# Designing an antibody Fv against a flagellar FlbD family protein

This site on a flagellar FlbD family protein from Actinomycetota poses a problem of mixed chemistry. Acidic and basic side chains lie among small hydrophobic ones, across strands and loops, so a binder must cover nonpolar surface without stranding charges. All structures and outcomes here are computed rather than measured, and the predicted effects on binding may be mistaken.

Target sequence: MIMLTRLSGQAFALNSDLIERAEATPDTVVTLVDGTKHVVSESVAEVAQRVKSFRASVLALATDFEADQGGVPSLRLLPSDPAGN

Starting Fv: VH: DVQLQESGPSLVKPSQTLSLTCSVTGDSISNDLWSWIRKFPGNRLEYMGYVFDDDSTYYNPSLKSRISITRDTSKNQYYLDLNSVTTEDTATYYCANHLFTYWGQGTLVTVSA VL: DIVLTQSPATLSVTPGNSVSLSCRASQSVEESLHWYQQKSHESPRLLIKYADERASGIPSRFSGSGSGTDFTLSINSVETEDFGMYFCQQSQSRPLTFGGGTKLEIK

Predicted structure:
Amino acid sequence: MIMLTRLSGQAFALNSDLIERAEATPDTVVTLVDGTKHVVSESVAEVAQRVKSFRASVLALATDFEADQGGVPSLRLLPSDPAGN
Amino acid sequence: DVQLQESGPSLVKPSQTLSLTCSVTGDSISNDLWSWIRKFPGNRLEYMGYVFDDDSTYYNPSLKSRISITRDTSKNQYYLDLNSVTTEDTATYYCANHLFTYWGQGTLVTVSA
Amino acid sequence: DIVLTQSPATLSVTPGNSVSLSCRASQSVEESLHWYQQKSHESPRLLIKYADERASGIPSRFSGSGSGTDFTLSINSVETEDFGMYFCQQSQSRPLTFGGGTKLEIK
Repeated sequence: MIMLTRLSGQAFALNSDLIERAEATPDTVVTLVDGTKHVVSESVAEVAQRVKSFRASVLALATDFEADQGGVPSLRLLPSDPAGN
Repeated sequence: DVQLQESGPSLVKPSQTLSLTCSVTGDSISNDLWSWIRKFPGNRLEYMGYVFDDDSTYYNPSLKSRISITRDTSKNQYYLDLNSVTTEDTATYYCANHLFTYWGQGTLVTVSA
Repeated sequence: DIVLTQSPATLSVTPGNSVSLSCRASQSVEESLHWYQQKSHESPRLLIKYADERASGIPSRFSGSGSGTDFTLSINSVETEDFGMYFCQQSQSRPLTFGGGTKLEIK
């Protein structure tokens, strides 16, 4: 899930795997795979960056789980960054 | 297939409110953003504004104090209200979706005393 | 407001010949420039989106090019059904604006 903002200022969460495309006209219109459209205040570049940051954080968690499989009590690093969500 | 049809009066007196309806078939108006465009005599096109998925709107600043765009999802319709019209508002009015892939056939509105 | 200037205002062509229509923006619109055809008594029809992407169902004789401020719509081997008005439109900046149009007519 990534957090996006409606033009009204209301935040909402969106499953980024459902995004088919994002276009600026000039407002950013996010089109889902089912054809549904949402207008968001984030730029196309910001939407793309949030998708990228989400996938990077998932990968970092998977790396932490692989490190924990080594049998040593782990120090968990949470990849989430409040500034990057 | 998506179809749009404008309806409303063809003649409006100066100072009155011009009110038009766009009826949409073939898709729910909840699934897109919906616009009004007008074409003046002499082929000049003007983008008027649109209504969003949360009922928020954008209006061309040239019309901001006079224009209202609303929708009724239960009727699958959206509306244009243009207040305080003058003869300079005489134009053909089109409804269209946001990316202008679907257009209505247009309706001529004449503003005359 | 971004002003789009289309030239020529009228272009006369014999069917079978090729033509180019120009759209110039008063400031950069990057690739956010779209082309429409409007025949008499019809609604506008999207031809080209984002400078060079043909819309669904548009014949390959139509093509677009350009970026920034200078854009061209090309029609190779004009057919009689192609006569009418052509408009450019920008979506880079609010308000969305249209060009003044080019009339394509039979020579």

Numbering is sequential along each chain. Binder residues are labelled VH or VL.

At the start, VH D32 forms a salt bridge with target K37, while VH L33 and F52 rest against target V39. VH H98 hydrogen-bonds to target T25, and VH Y50 and VL R94 engage target D27. On the flanks, VH D53 pairs with target R6 and VL Y50 hydrogen-bonds to target E23.

## 1. VH D32N

Affinity probably sinks below that of the starting design with VH D32N. The aspartate lies against target K37 and pairs with its charge, whereas asparagine is similar in shape but neutral. Losing that attraction is a plausible cause, though the variant yields no reliable pose to confirm it.

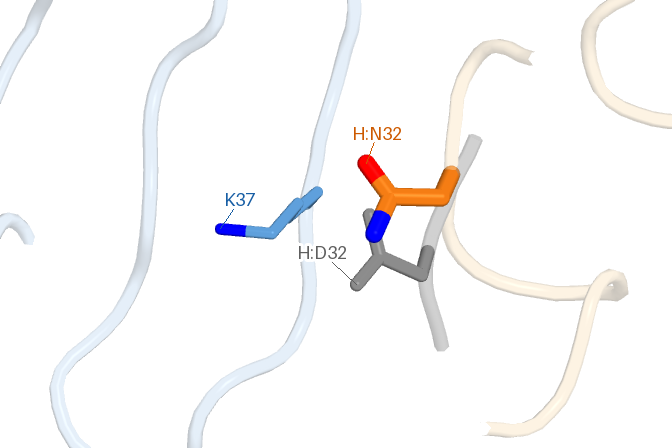
VH D32N beside target K37, with the old side chain in gray, the new in orange and target residues in blue. The close-ups each come from a single predicted structure, whose polar contacts are dashed; the text goes by what most predictions agree on, which may be fewer bonds.

## 2. VH D32S and L33Y

The predicted verdict on VH D32S with L33Y is an impaired binder. Serine gives up the salt bridge to target K37, and tyrosine puts a bulky ring where leucine meets target V39. The variant cannot be placed with confidence, and the cost of tyrosine cannot be separated from that of losing aspartate.

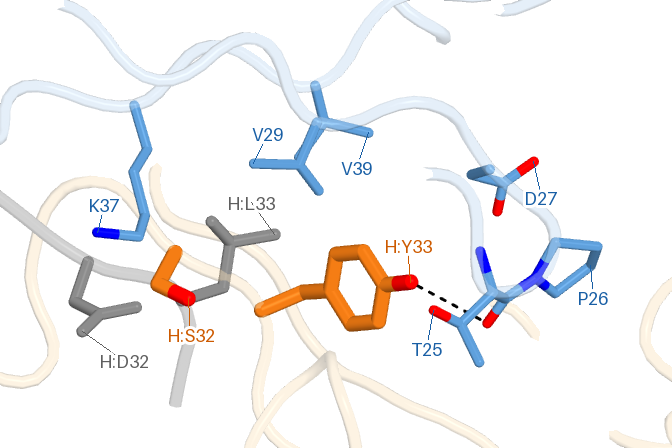
VH D32S and L33Y with target residues including V29, K37 and V39.

## 3. VH D55E and VL R94W

All told, VH D55E with VL R94W is predicted to bind more strongly, and both mutations are kept. VL R94 lies on target P26 and forms a salt bridge with D27. Tryptophan covers both residues and hydrogen-bonds to D27, suggesting that a broad ring with a donor suits this loop. VH position 55 has no stable contact before or after, though neither mutation is tested alone.

The surroundings also shift. VH Y50 settles against target D27 and VL L96 against target P26, and VH F52 trades target L7 for K37. VH D53 and D54 lose their polar links to target R6 and S8.

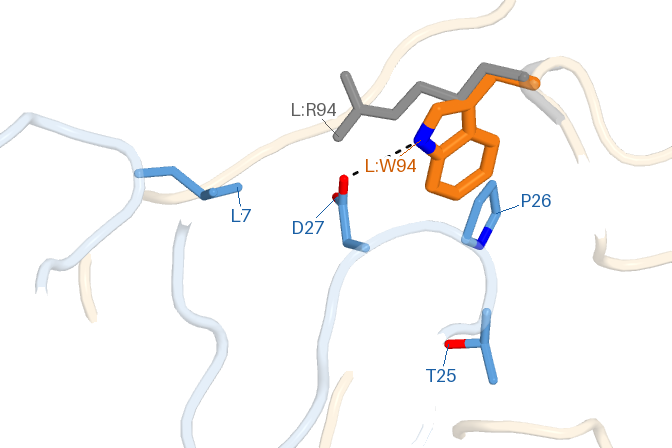
VL R94W beside target T25, P26 and D27.

## 4. VL Y50F and L96E

Together, VL Y50F and L96E sharply weaken predicted affinity. Phenylalanine lacks the hydroxyl that bonds to target E23, and glutamate puts a charge where leucine touches the nonpolar ring of target P26. Either could be costly, and no dependable pose emerges to distinguish them.

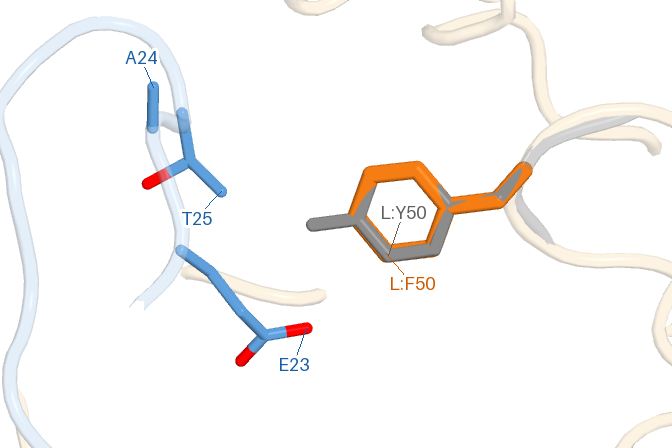
VL Y50F near target E23, A24 and T25, with the variant overlaid on the earlier design's pose.

## 5. VH D54L

With VH D54L, affinity probably rises above the best design so far, and leucine is carried forward. The aspartate only grazes target R6, and leucine finds no lasting partner. VH L99 and VL L96 also loosen against target T25 and P26, respectively. These contacts do not explain the gain.

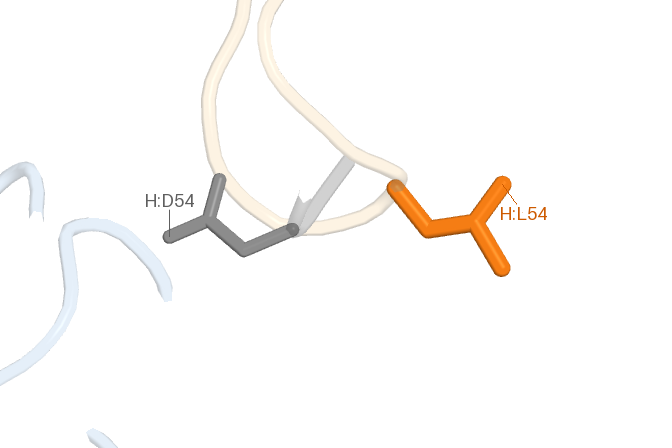
VH D54L, with the old binder overlaid on the new pose and no target residue near enough to draw.

## 6. VH N31R and L99N

VH N31R with L99N gives an improved binder in the model, and both mutations stay. VH N31 only brushes target G35 and K37, while the longer arginine lies against G35 and hydrogen-bonds to the backbone of target D34. VH L99 skims target T25, and asparagine makes no consistent contact. VL S91 also eases away from target T25. Arginine's reach is the likelier source of the gain, but it is not isolated.

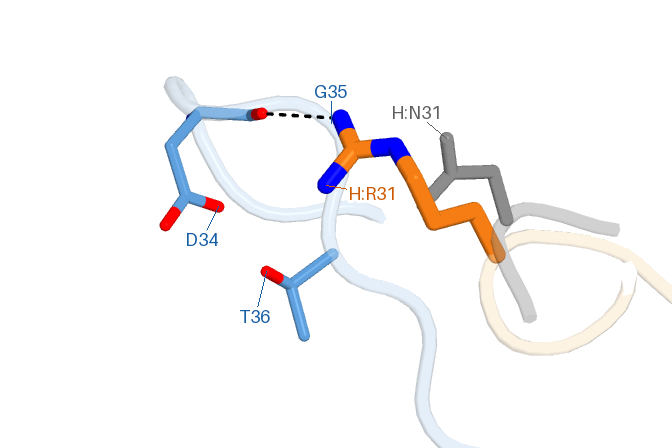
VH N31R beside target D34, G35 and T36.

## 7. VL S91F and L96H

On balance, VL S91F with L96H is expected to bind about as well as the best design so far, and neither is adopted. Both original residues make only glancing contact with target T25 and P26. Phenylalanine now presses on T25, histidine hydrogen-bonds to its backbone, and VL Y50 gains a hydrogen bond to target E23. The added contacts bring no clear benefit, perhaps because fitting these rings has an offsetting cost.

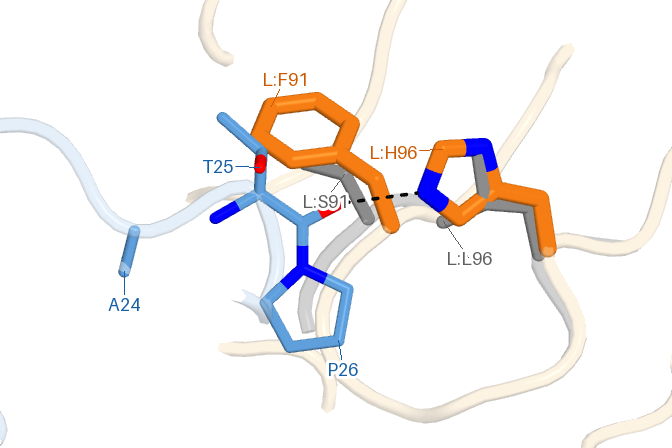
VL S91F and L96H beside target A24, T25 and P26.

## 8. VH Y50K and VL W94L

Combining VH Y50K with VL W94L greatly lowers computed affinity. Both original rings lie against target D27 and hydrogen-bond to it, and the tryptophan also covers target P26. Leucine has no donor, and lysine offers a complementary charge but no flat face. With no trustworthy pose, the inference is only that charge cannot make up for losing both rings.

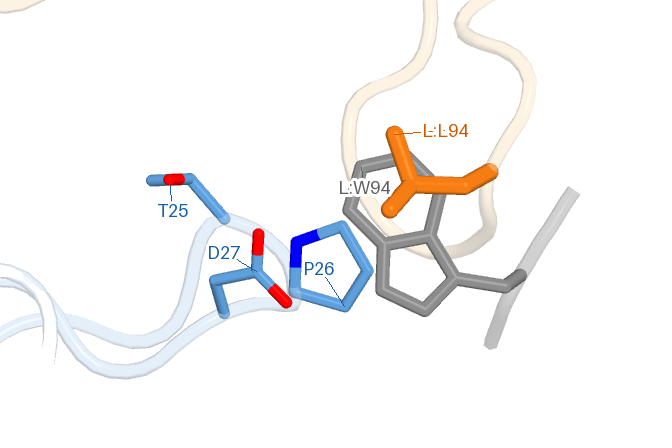
VL W94L beside target T25, P26 and D27.

## 9. VH Y50P and F52E

Affinity probably falls far below the best design so far with VH Y50P and F52E. Proline removes the ring and hydroxyl that meet target D27 and may distort the binder's backbone. Glutamate replaces a ring resting on target K37 and V39, and is a poor match for valine. The pose is uncertain, so the loss cannot be apportioned.

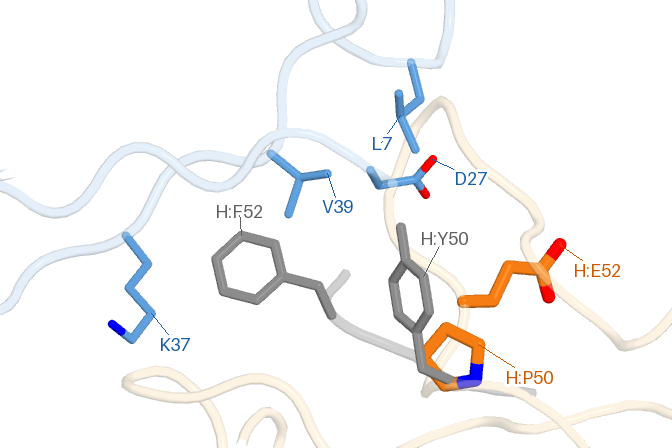
VH Y50P and F52E near target D27, K37 and V39, with the variant overlaid on the earlier design's pose.

## 10. VH F52V and T57I

The model rates VH F52V with T57I a badly impaired binder. Valine scarcely reaches target V39 and leaves K37, while isoleucine loses threonine's faint contact with target L7. VH Y50 and S56 stop packing on target D27 and V39, respectively.

VH R31 gains a salt bridge to target D34 and a backbone hydrogen bond to K37, and VH D32 gains a salt bridge to target K37. These evidently fail to compensate, which suggests that the phenylalanine's bulk matters, although isoleucine may share the blame.

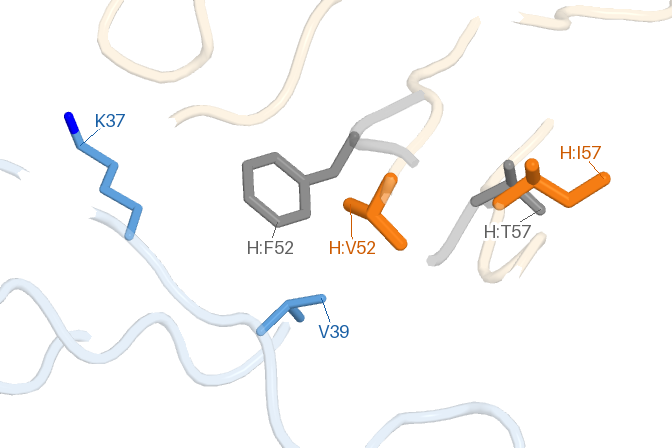
VH F52V and T57I with target K37 and V39.

## 11. VH T57L and VL L96I

Overall, VH T57L with VL L96I is predicted to bind more tightly, and both are retained. VH position 57 remains at the fringe of target L7. VL I96 sits against target P26, which leucine only grazes, and VH H98 gains a hydrogen bond to the backbone of target T25. Isoleucine's branching may seat this loop better, though the mutations share the credit.

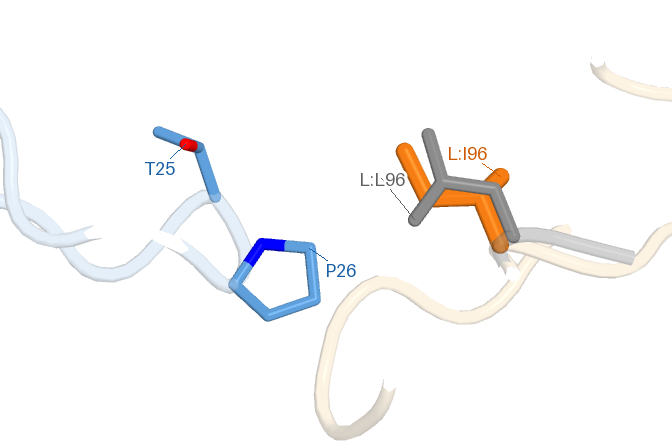
VL L96I beside target T25 and P26.

## 12. VH D32E and S56N

Modelled affinity weakens with VH D32E and S56N. VH D32 by now touches target K37 without a salt bridge, and glutamate restores one. Asparagine, like serine, rests on target V39. The contacts do not account for the loss, but a restored charge pair clearly does not guarantee a better design.

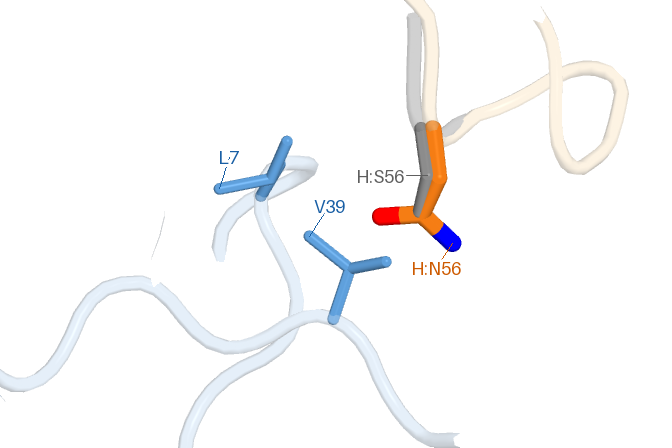
VH S56N beside target L7 and V39.

## 13. VH S56I and VL Y50F

With VH S56I and VL Y50F, affinity probably drops well below the best design so far. Isoleucine keeps serine's contact with target V39, and phenylalanine lies against target E23, which tyrosine only brushes. VL S91 gains a hydrogen bond to the backbone of target A24, but VH F52 loses target K37 and VH E55 loses target S8. Extra bulk at VH position 56 may displace its neighbors. However, VL Y50F also appears in the large loss of trial 4, so both remain suspect.

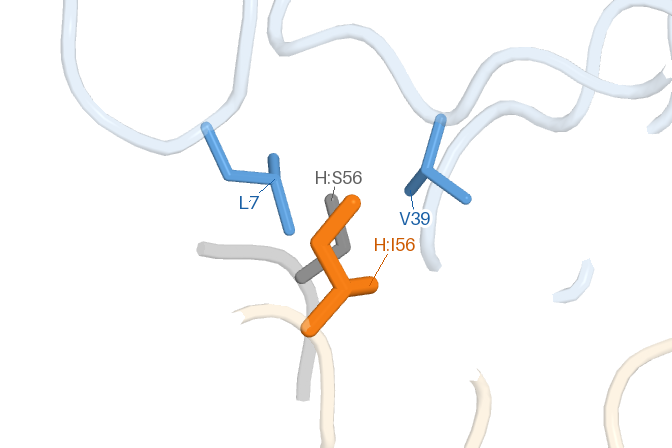
VH S56I beside target L7 and V39.

## 14. VH L57F and VL S93A

The computed verdict on VH L57F with VL S93A is a roughly equivalent binder, and neither is kept. Before and after, VH position 57 only skims target L7, and VL position 93 only skims target P26. Both seem too peripheral for these substitutions to matter.

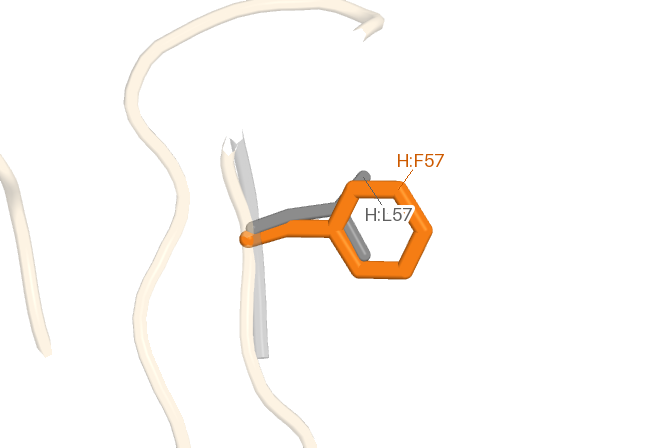
VH L57F, with no target residue near enough to draw.

## 15. VL S93E

All told, VL S93E is predicted to bind much as before, so serine stays. Glutamate, like serine, makes only marginal contact with target P26. Its charge probably remains in solvent.

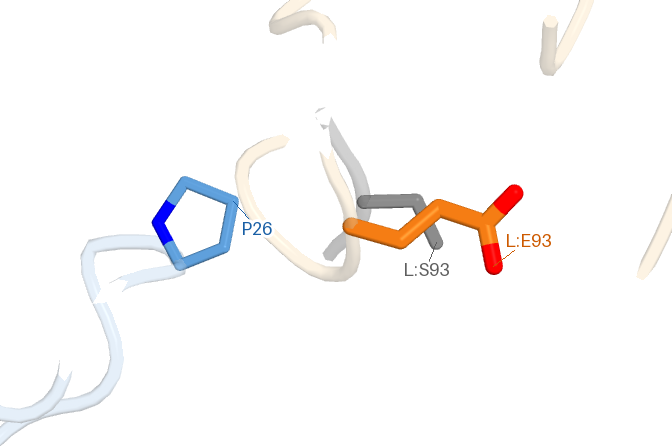
VL S93E beside target P26.

## The resulting design

The best design overall comes from trial 11 and carries VH N31R, D54L, D55E, T57L and L99N with VL R94W and L96I. It is predicted to bind far better than the start, with moderate confidence in the modelled interface.

Final Fv: VH: DVQLQESGPSLVKPSQTLSLTCSVTGDSISRDLWSWIRKFPGNRLEYMGYVFDLESLYYNPSLKSRISITRDTSKNQYYLDLNSVTTEDTATYYCANHNFTYWGQGTLVTVSA VL: DIVLTQSPATLSVTPGNSVSLSCRASQSVEESLHWYQQKSHESPRLLIKYADERASGIPSRFSGSGSGTDFTLSINSVETEDFGMYFCQQSQSWPITFGGGTKLEIK

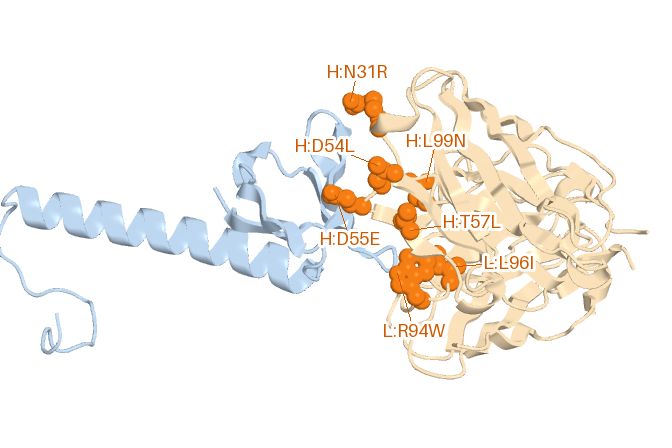
The whole final complex, with the target in pale blue, the binder in pale orange and side chains that differ from the start as orange spheres.

## What this target wants

At the target's T25–D27 loop, the predictions favor rings that also hydrogen-bond: VH H98 at T25, and VH Y50 and VL W94 at D27. Target P26 takes nonpolar cover from VL W94 and I96.

On the neighboring strands, they favor an aromatic VH F52 across target K37 and V39, an aliphatic VH L33 against target V29 and V39, and a small VH S56 beside target V39. Aspartate remains the preferred residue at VH position 32, next to target K37, and a long donor such as VH R31 can reach the backbone of target D34. VL position 93 appears tolerant.

The predictions discourage removing the central rings, enlarging VH S56, placing an acid at VL position 96 or stripping the hydroxyl from VL Y50, although all of these warnings rest on paired mutations. Added salt bridges and hydrogen bonds do not reliably improve predicted affinity, especially when existing packing is lost.